Researcher: The target is a cupin domain-containing protein from Pseudonocardiaceae.

Target sequence: MPGTRPGRHHPPVGFAVMRKLISAPLVQQAESRGLLKLEGGITWERLTPCDVPGVDFLKITYDVGGASCADGLRQTHNGHEFGYLLSGRLCVTVGFDTTEIGPGDSIYFDSSTPHRLYNPGNEPAVGIWMVHAPFAE

Starting minibinder: MVIEIEKGIVLKILDDNEWEVVVPAERADKYHNTDKLFKIVEMAYEVAVEEAYKKSPSGRKSSPRFVFEVTSSIVEKDGKKYLVFKIKLERQ

Modelled complex:
């Protein structure tokens, strides 16, 4: 199979599947990792060195007053979410349950349940998150 | 430059550090905003890394970290609604 090399241009969406066949570095250096600053005072860092189907592994920072969605709204999406808080505080609403987590706490919920996370504290809330969306369809 | 990254979803490259991703609103209703936002921003991140490498391939590496600011808005054009993500690279 003489290789059709991927072009220097952006690969088509189909090439994302082929990237699974390319070995990823064992270690992602923090200095090579981008930061995504989102509306609502949230920053994401992707912790996987490559695309892993159905898995998001993130470091998420909620600024003071930062929220996963606007007050009065709730999120839903496919998958399961696991979180571990490194510092700060987060107010977590899942369905009708509201609780607060602090450093060292872990949390799990089914993402299809309406949810919202918010930093009610006076310092950034920093955690590690995993979202697993099985390909059961 | 305009690139269709999925059927009906368009990436507009405005300049070296600013992009837009345009999603028809009916597609956004079908997917959770978080899932689509994460995927779309990841694609923009990969594009930015590749473009930065092309400009400085000789071991003068791109900035140690890219910081992307992402905002969204709903835009109506010709009676159709779109969810538009504006992605801006903060230069170091």
């Amino acid at each position: 199979m003489p290789g059709t090399r991927p072009g220097r241009h952006h690969p088509p969406v189909g090439f994302a599947v082929m990237r699974k066949l390319i070995s990823a570095p064992l270690v992602q250096q923090a200095e090579s990792r981008g930061l995504l600053k989102l509306e609502g005072g949230i920053t994401w860092e992707r912790l996987t060195p490559c695309d892993v189907p159905g898995v998001d592994f993130l470091k998420i920072t909620y600024d003071v007053g930062g929220a996963s969605c606007a007050d009065g709204l709730r999120q839903t999406h496919n998958g399961h979410e696991f979180g571990y808080l490194l510092s700060g505080r987060l107010c977590v609403t899942v369905g009708f349950d509201t609780t607060e987590i602090g450093p060292g706490d872990s949390i799990y919920f089914d993402s299809s349940t309406p949810h919202r996370l918010y930093n009610p504290g006076n310092e950034p809330a920093v955690g590690i998150w995993m979202v697993h969306a099985p390909f059961a369809e | 430059m305009v690139i269709e990254i999925e059927k009906g979803i368009v990436l507009k490259i405005l300049d070296d550090n600013e992009w837009e991703v345009v999603v028809p609103a009916e597609r956004a209703d079908k997917y959770h905003n978080t899932d689509k936002l994460f995927k779309i921003v990841e694609m923009a991140y990969e594009v930015a890394v590749e473009e930065a490498y092309k400009k400085s391939p000789s071991g003068r590496k791109s900035s140690p970290r890219f910081v992307f600011e992402v905002t969204s808005s709903i835009v109506e054009k010709d009676g159709k609604k779109y969810l538009v993500f504006k992605i801006k690279l903060e230069r170091q």

Modeller: None of these binders has been made or assayed, so all structures and outcomes are predictions.

Researcher: The first round is R65P. In a binder loop, R65 touches target E31 and L35, hydrogen-bonds to the backbone of target R33 and forms a salt bridge with target E45. What does proline do?

Modeller: It comes out ahead in the prediction, giving a new working design. P65 only grazes target E31, R33 and L35, but the binder shifts, trading some contacts for new ones with target D56 and L58. Removing a positive charge near target R33, or stiffening the loop, may outweigh the lost bonds.

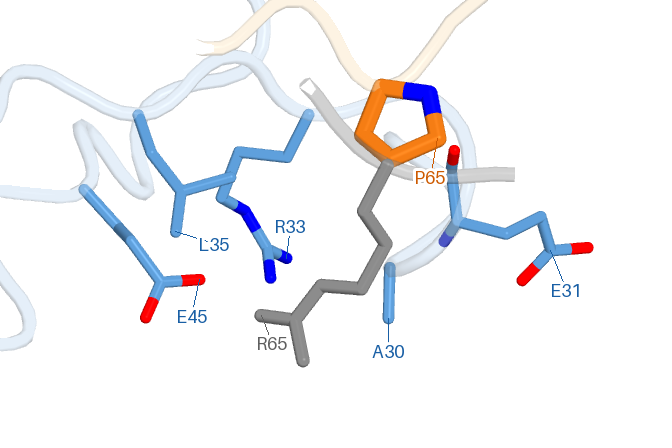
R65P, with the old side chain in gray, the new one in orange and target residues including E31, R33, L35 and E45 in blue. Throughout, dashed lines are the polar contacts of just the one model drawn; a bond that most other predictions lack is treated as absent in the text.

Researcher: And V67K? This valine, on the binder's fourth strand, rests against target L35 and K37.

Modeller: It is predicted to be severely damaging, so valine stays. The binder can no longer be placed reliably. Lysine probably fits poorly against target L35 and brings a like charge toward target K37.

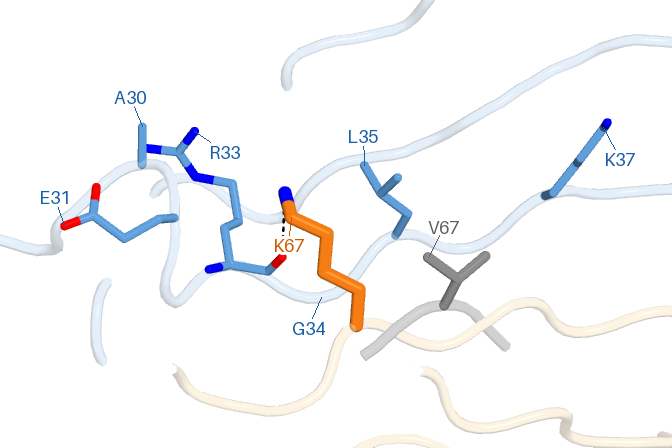
V67K beside target L35 and K37.

Researcher: What about F38Y? From the binder's second helix, F38 contacts target L36, W44, E45, R46 and L58.

Modeller: That falls behind in the prediction and is dropped. No dependable binding arrangement emerges. The added hydroxyl may be hard to accommodate against this largely nonpolar patch.

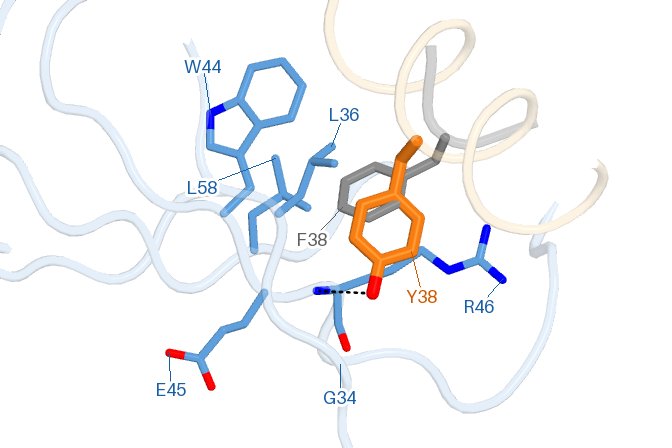
F38Y among target L36, W44, R46 and L58.

Researcher: Suppose it comes as F38Y/E90D, also changing the binder loop glutamate that forms a salt bridge with target K37?

Modeller: The pair comes out far behind in the prediction, and neither is kept. Placement is again uncertain. Since this fares worse than F38Y alone, the shorter aspartate may add a cost by struggling to reach target K37.

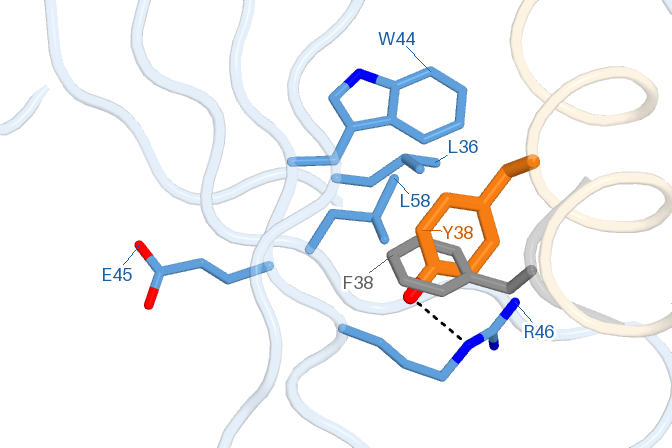
F38Y from F38Y/E90D, with target L36, W44, R46 and L58.

Researcher: How does T34P fare? Binder T34, in the second helix, touches target W44 and L58 and hydrogen-bonds to target D56.

Modeller: It is predicted to be advantageous and joins the working design. P34 lies against all of those residues, and a shift restores a hydrogen bond from binder S72 to target E39. Proline often suits the start of a helix, and its nonpolar ring plausibly suits the target's tryptophan and leucine.

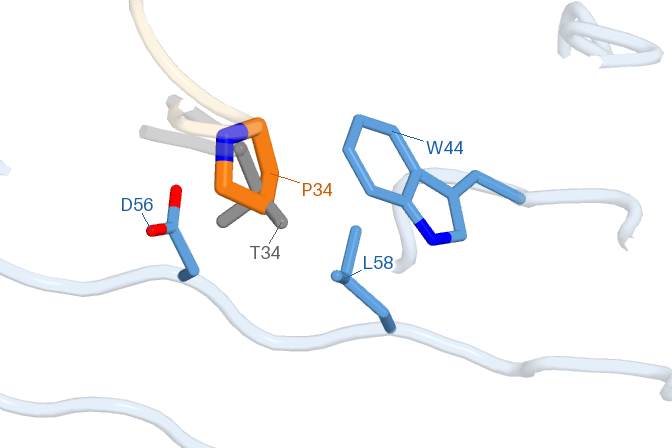
T34P with target W44, D56 and L58.

Researcher: What of M43D, in the same helix, where methionine has no lasting contact with the target?

Modeller: The prediction is about level, so the working design is unchanged. D43 makes no steady contact either. The binder shifts, losing its K39 salt bridge to target D51 and its P64 contact with target S32, at no apparent net cost.

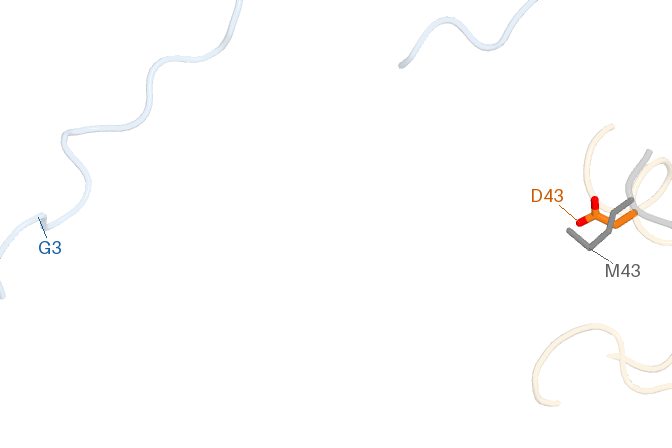
M43D with target G3.

Researcher: Next is F38Y/F66I. Binder F38 now touches target L36, W44, E45 and R46, while binder F66, on the fourth strand, pairs backbone to backbone with target L35.

Modeller: This is predicted to be damaging and is set aside. I66 keeps the pairing, and Y38 hydrogen-bonds to the backbones of target W44 and R46. However, binder P64 leaves target S32, and binder S72 loses a bond to target E39. Accommodating the hydroxyl may displace the binder, though isoleucine could share the blame.

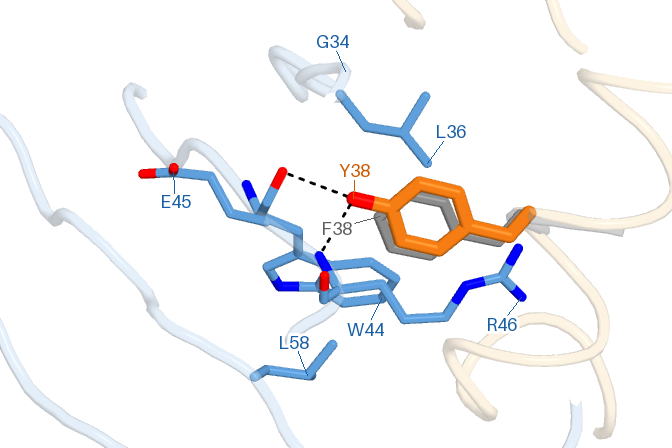
F38Y from F38Y/F66I, with target L36, W44 and R46.

Researcher: And S62Y/F66L/T71K? Binder S62 is a loop residue with no steady partner, F66 has that backbone bond, and T71 touches target E39.

Modeller: Together they come out ahead in the prediction, and all are carried forward. Y62 finds no partner, L66 keeps the backbone bond and K71 still touches target E39, while binder S72 loses a bond to that glutamate. Lysine may complement the negative charge, but no mutation can be credited individually.

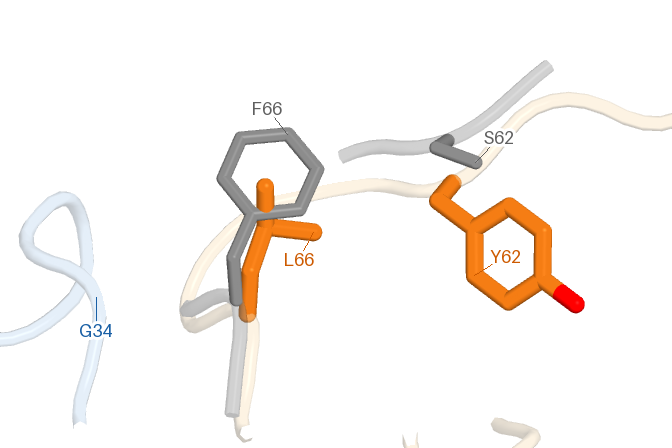
F66L and S62Y with target G34.

Researcher: What happens with P65Y/L66Y? Binder P65 leans on target E31, and binder L66 pairs with target L35.

Modeller: Heavy damage is predicted, and both are discarded. Y66 preserves the backbone bond, but Y65 has no steady contact and binder P64 parts from target S32. Losing proline may unsettle the loop, although the bulk at position 66 could also matter.

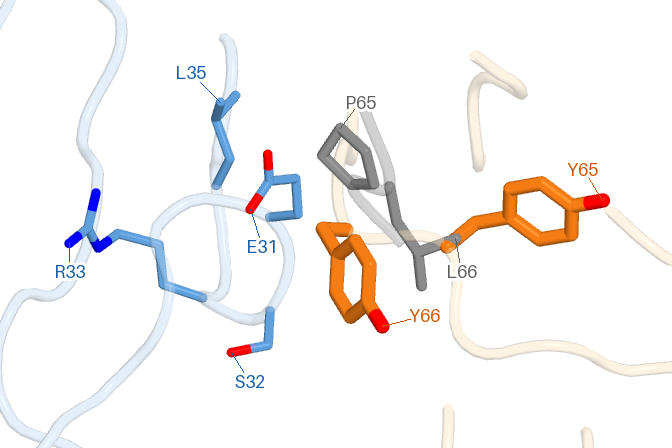
P65Y and L66Y near target E31, S32, R33 and L35.

Researcher: How about S72K, on the fourth strand, where the serine's backbone hydrogen-bonds to target E39?

Modeller: It is predicted to be tolerated, with no clear gain, so serine remains. K72 makes the same bond, which presumably depends little on the side chain.

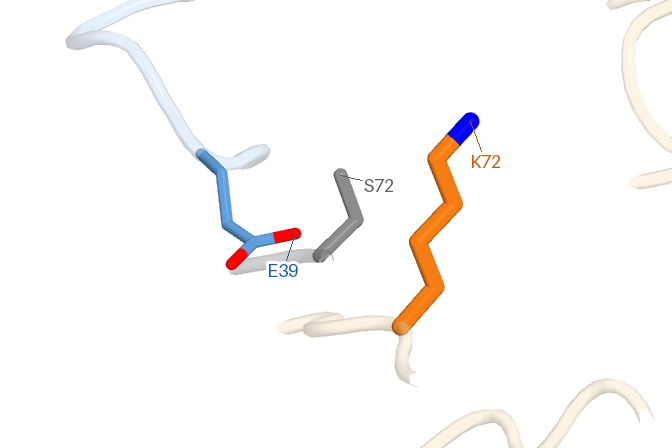
S72K beside target E39.

Researcher: Then K39N/M43D? Binder K39 forms a salt bridge with target D51, and binder M43 still has no regular partner.

Modeller: The prediction puts this pair ahead, and the working design takes both. N39 hydrogen-bonds to target R46, while D43 makes no steady contact. M43D alone was neutral in an earlier design, so K39N is the likelier contributor. A neutral amide can accept a bond from the arginine, which lysine would tend to repel.

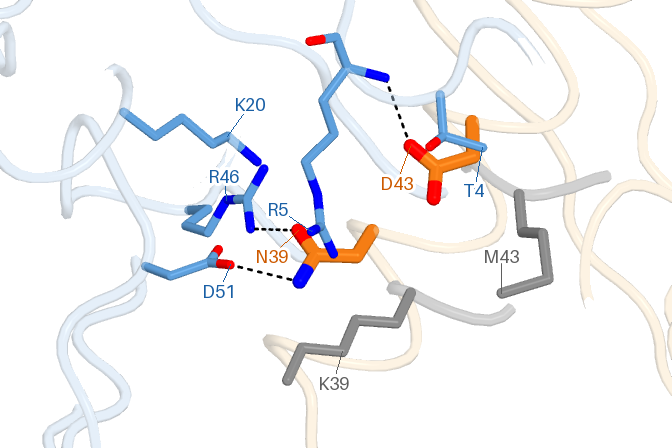
K39N and M43D, with target residues including R46 and D51.

Researcher: What does V41T/P64S/V67T do? Binder V41 touches target L36, binder P64 touches target S32, and binder V67 lies against target L35 and K37.

Modeller: It comes out behind in the prediction and is not adopted. The threonines retain the valines' contacts, but S64 loses hold of target S32. Polar hydroxyls beside the target's leucines, a looser loop, or both could be responsible.

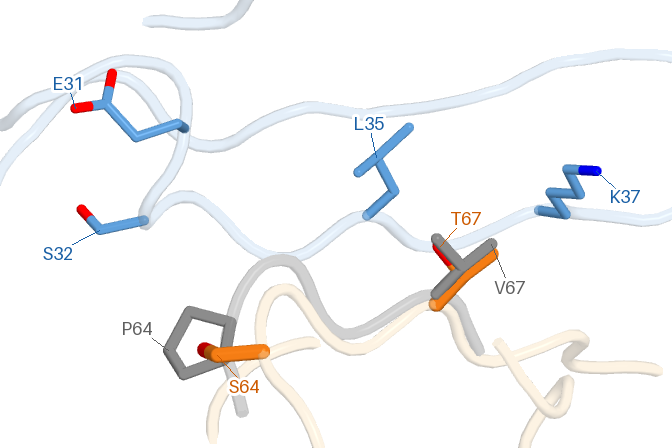
V67T and P64S with target E31, S32, L35 and K37.

Researcher: And D35S/S63Y? Binder D35 forms a salt bridge with target R46 and bonds through its backbone to target D56, but sits near the like charges of target D51 and D56. Binder S63 has no steady contact.

Modeller: They are predicted to make little difference and are left out. S35 keeps the backbone bond and adds a side-chain bond to target D56, while Y63 remains unengaged. The new bond and reduced repulsion may offset the lost salt bridge.

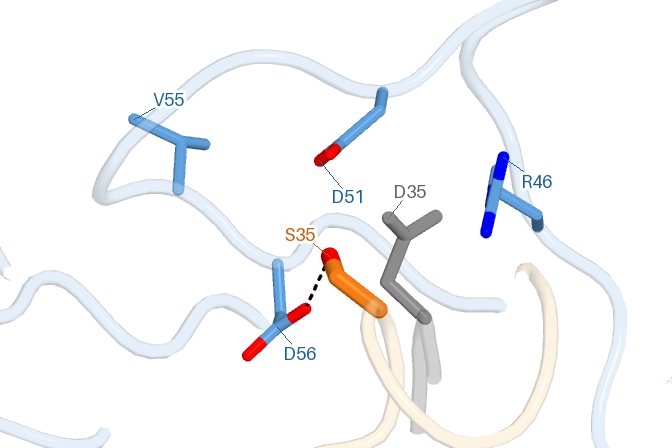
D35S with target R46, D51 and D56.

Researcher: What about P57I, in a binder loop with no persistent target contact?

Modeller: It comes out roughly even in the prediction, and proline stays. I57 is similarly uninvolved. Binder E42 gains a contact with target R19, without evident benefit.

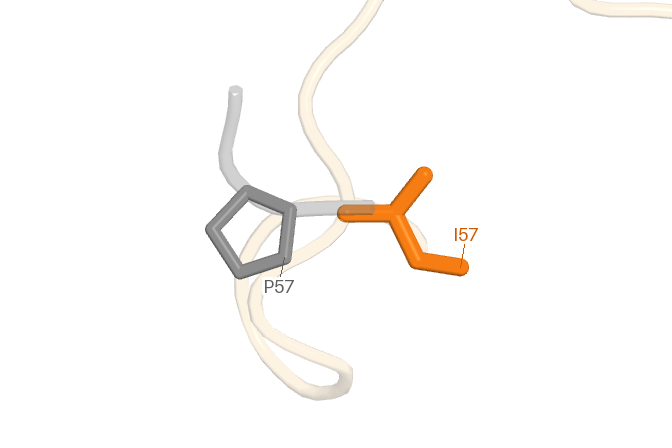
P57I, with no target residue near enough to draw.

Researcher: Consider K36N/L37K/L66F. Binder K36 brushes target E137, binder L37 nestles against target L36 and W44, and binder L66 pairs with target L35.

Modeller: The combination is predicted to be damaging, so the working design stands. N36 still brushes target E137, and F66 keeps its pairing while adding contacts with target G14 and F15. Binder K37 retains target W44 but loses target L36. A charge on that hydrophobic patch is a plausible cause, though it is not isolated here.

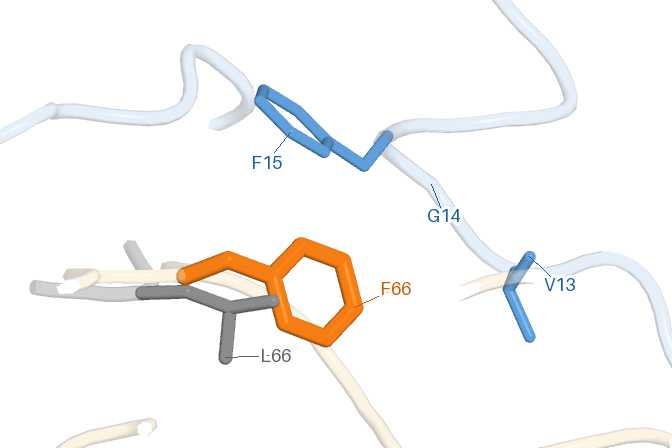
L66F with target V13, G14 and F15.

Researcher: How does N39D/E46H/F68L do? Binder N39 bonds to target R46, and binder E46 has no steady partner. Binder F68 pairs with the backbones of target L35 and K37 and touches target L36.

Modeller: It lands far behind in the prediction and is rejected. With no trustworthy arrangement, contacts cannot tell us why. Leucine may cover target L36 less well, or aspartate may be repelled by target D51.

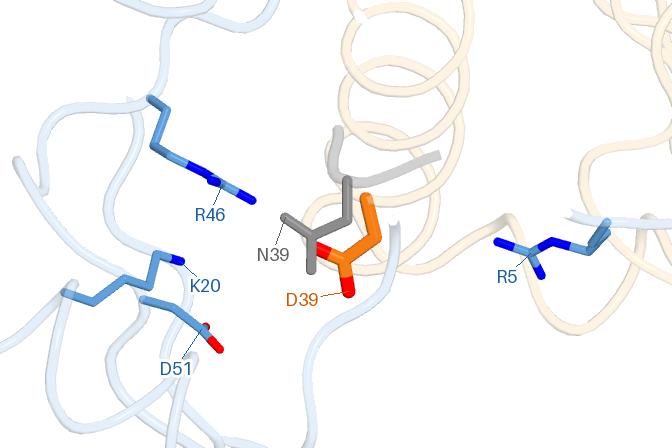
N39D with target R5, K20, R46 and D51.

Researcher: And N39M/V41I/D43S? In the binder, N39 has its bond to target R46, V41 meets target L36, and D43 has no lasting contact.

Modeller: This trails the working design in the prediction and is not retained. M39 touches target D51 instead of bonding to the arginine, I41 still meets target L36, and S43 is unengaged. The lost hydrogen bond may explain it, as might crowding by isoleucine.

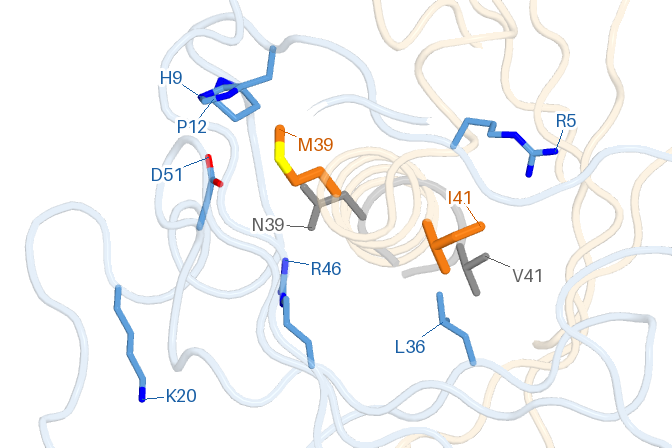
N39M and V41I, with target residues including L36, R46 and D51.

Researcher: What of I3Y/N17R? Binder I3, in the first strand, and N17, in a loop, both lack steady target contacts.

Modeller: The pair is predicted to be tolerated but no better, so it is not taken up. Neither new residue engages the target. Binder E90 gains contact with target K37 as binder P65 loses target E31, perhaps an even trade.

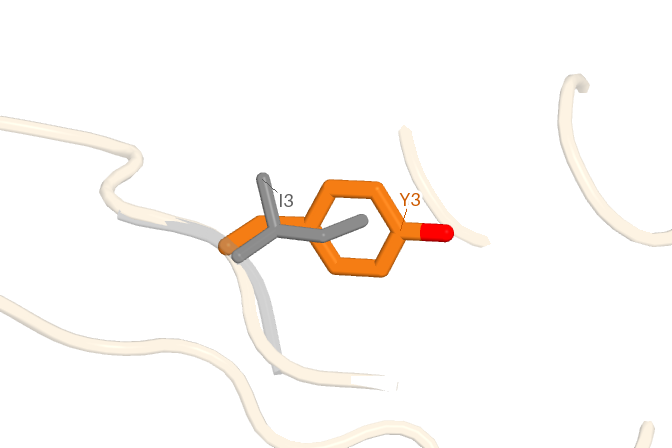
I3Y, with the old binder overlaid on the new pose and no target residue near enough to draw.

Researcher: Which design is best overall?

Modeller: The one carrying T34P/K39N/M43D/S62Y/R65P/F66L/T71K. It comes out far ahead of the start in the prediction, with a confidently modelled interface.

Final sequence: MVIEIEKGIVLKILDDNEWEVVVPAERADKYHNPDKLFNIVEDAYEVAVEEAYKKSPSGRKYSPPLVFEVKSSIVEKDGKKYLVFKIKLERQ

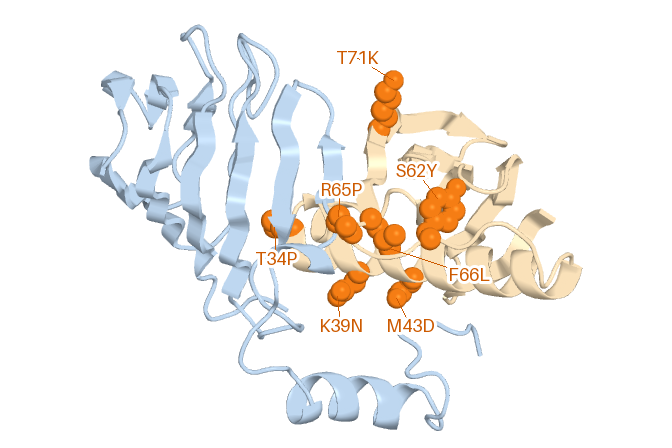
The whole final complex, with the target pale blue, the binder pale orange and side chains that differ from the start as orange spheres.

Researcher: So what does this target want from a binder?

Modeller: The predictions favor a strand and a helix working together. Binder positions 66, 68 and 70 pair with the target's backbone along L35 to K37. Various side chains at 66 preserve that pairing, with leucine in the best design. The strand does best with nonpolar V67 against target L35 and K37, and F68 against target L36. Nearby charges are complementary, with binder K71 by target E39 and binder E90 by target K37.

On the helix, the predictions favor nonpolar P34, L37, F38 and V41 covering target L36, W44 and L58. Polar binder residues surround target R46: acidic D35 and E42, and neutral N39 as a hydrogen-bond partner. Prolines at binder positions 64 and 65 appear to suit the loop beside target E31 and S32.

They argue against lysine at binder position 67 and tyrosine at 38. Less certainly, because those mutations come in combinations, they discourage polar residues at 37 or 41, a smaller residue at 68 or 90, and replacing N39 or those loop prolines. Changes confined to positions away from the interface, such as 3, 17 and 57, bring little predicted benefit.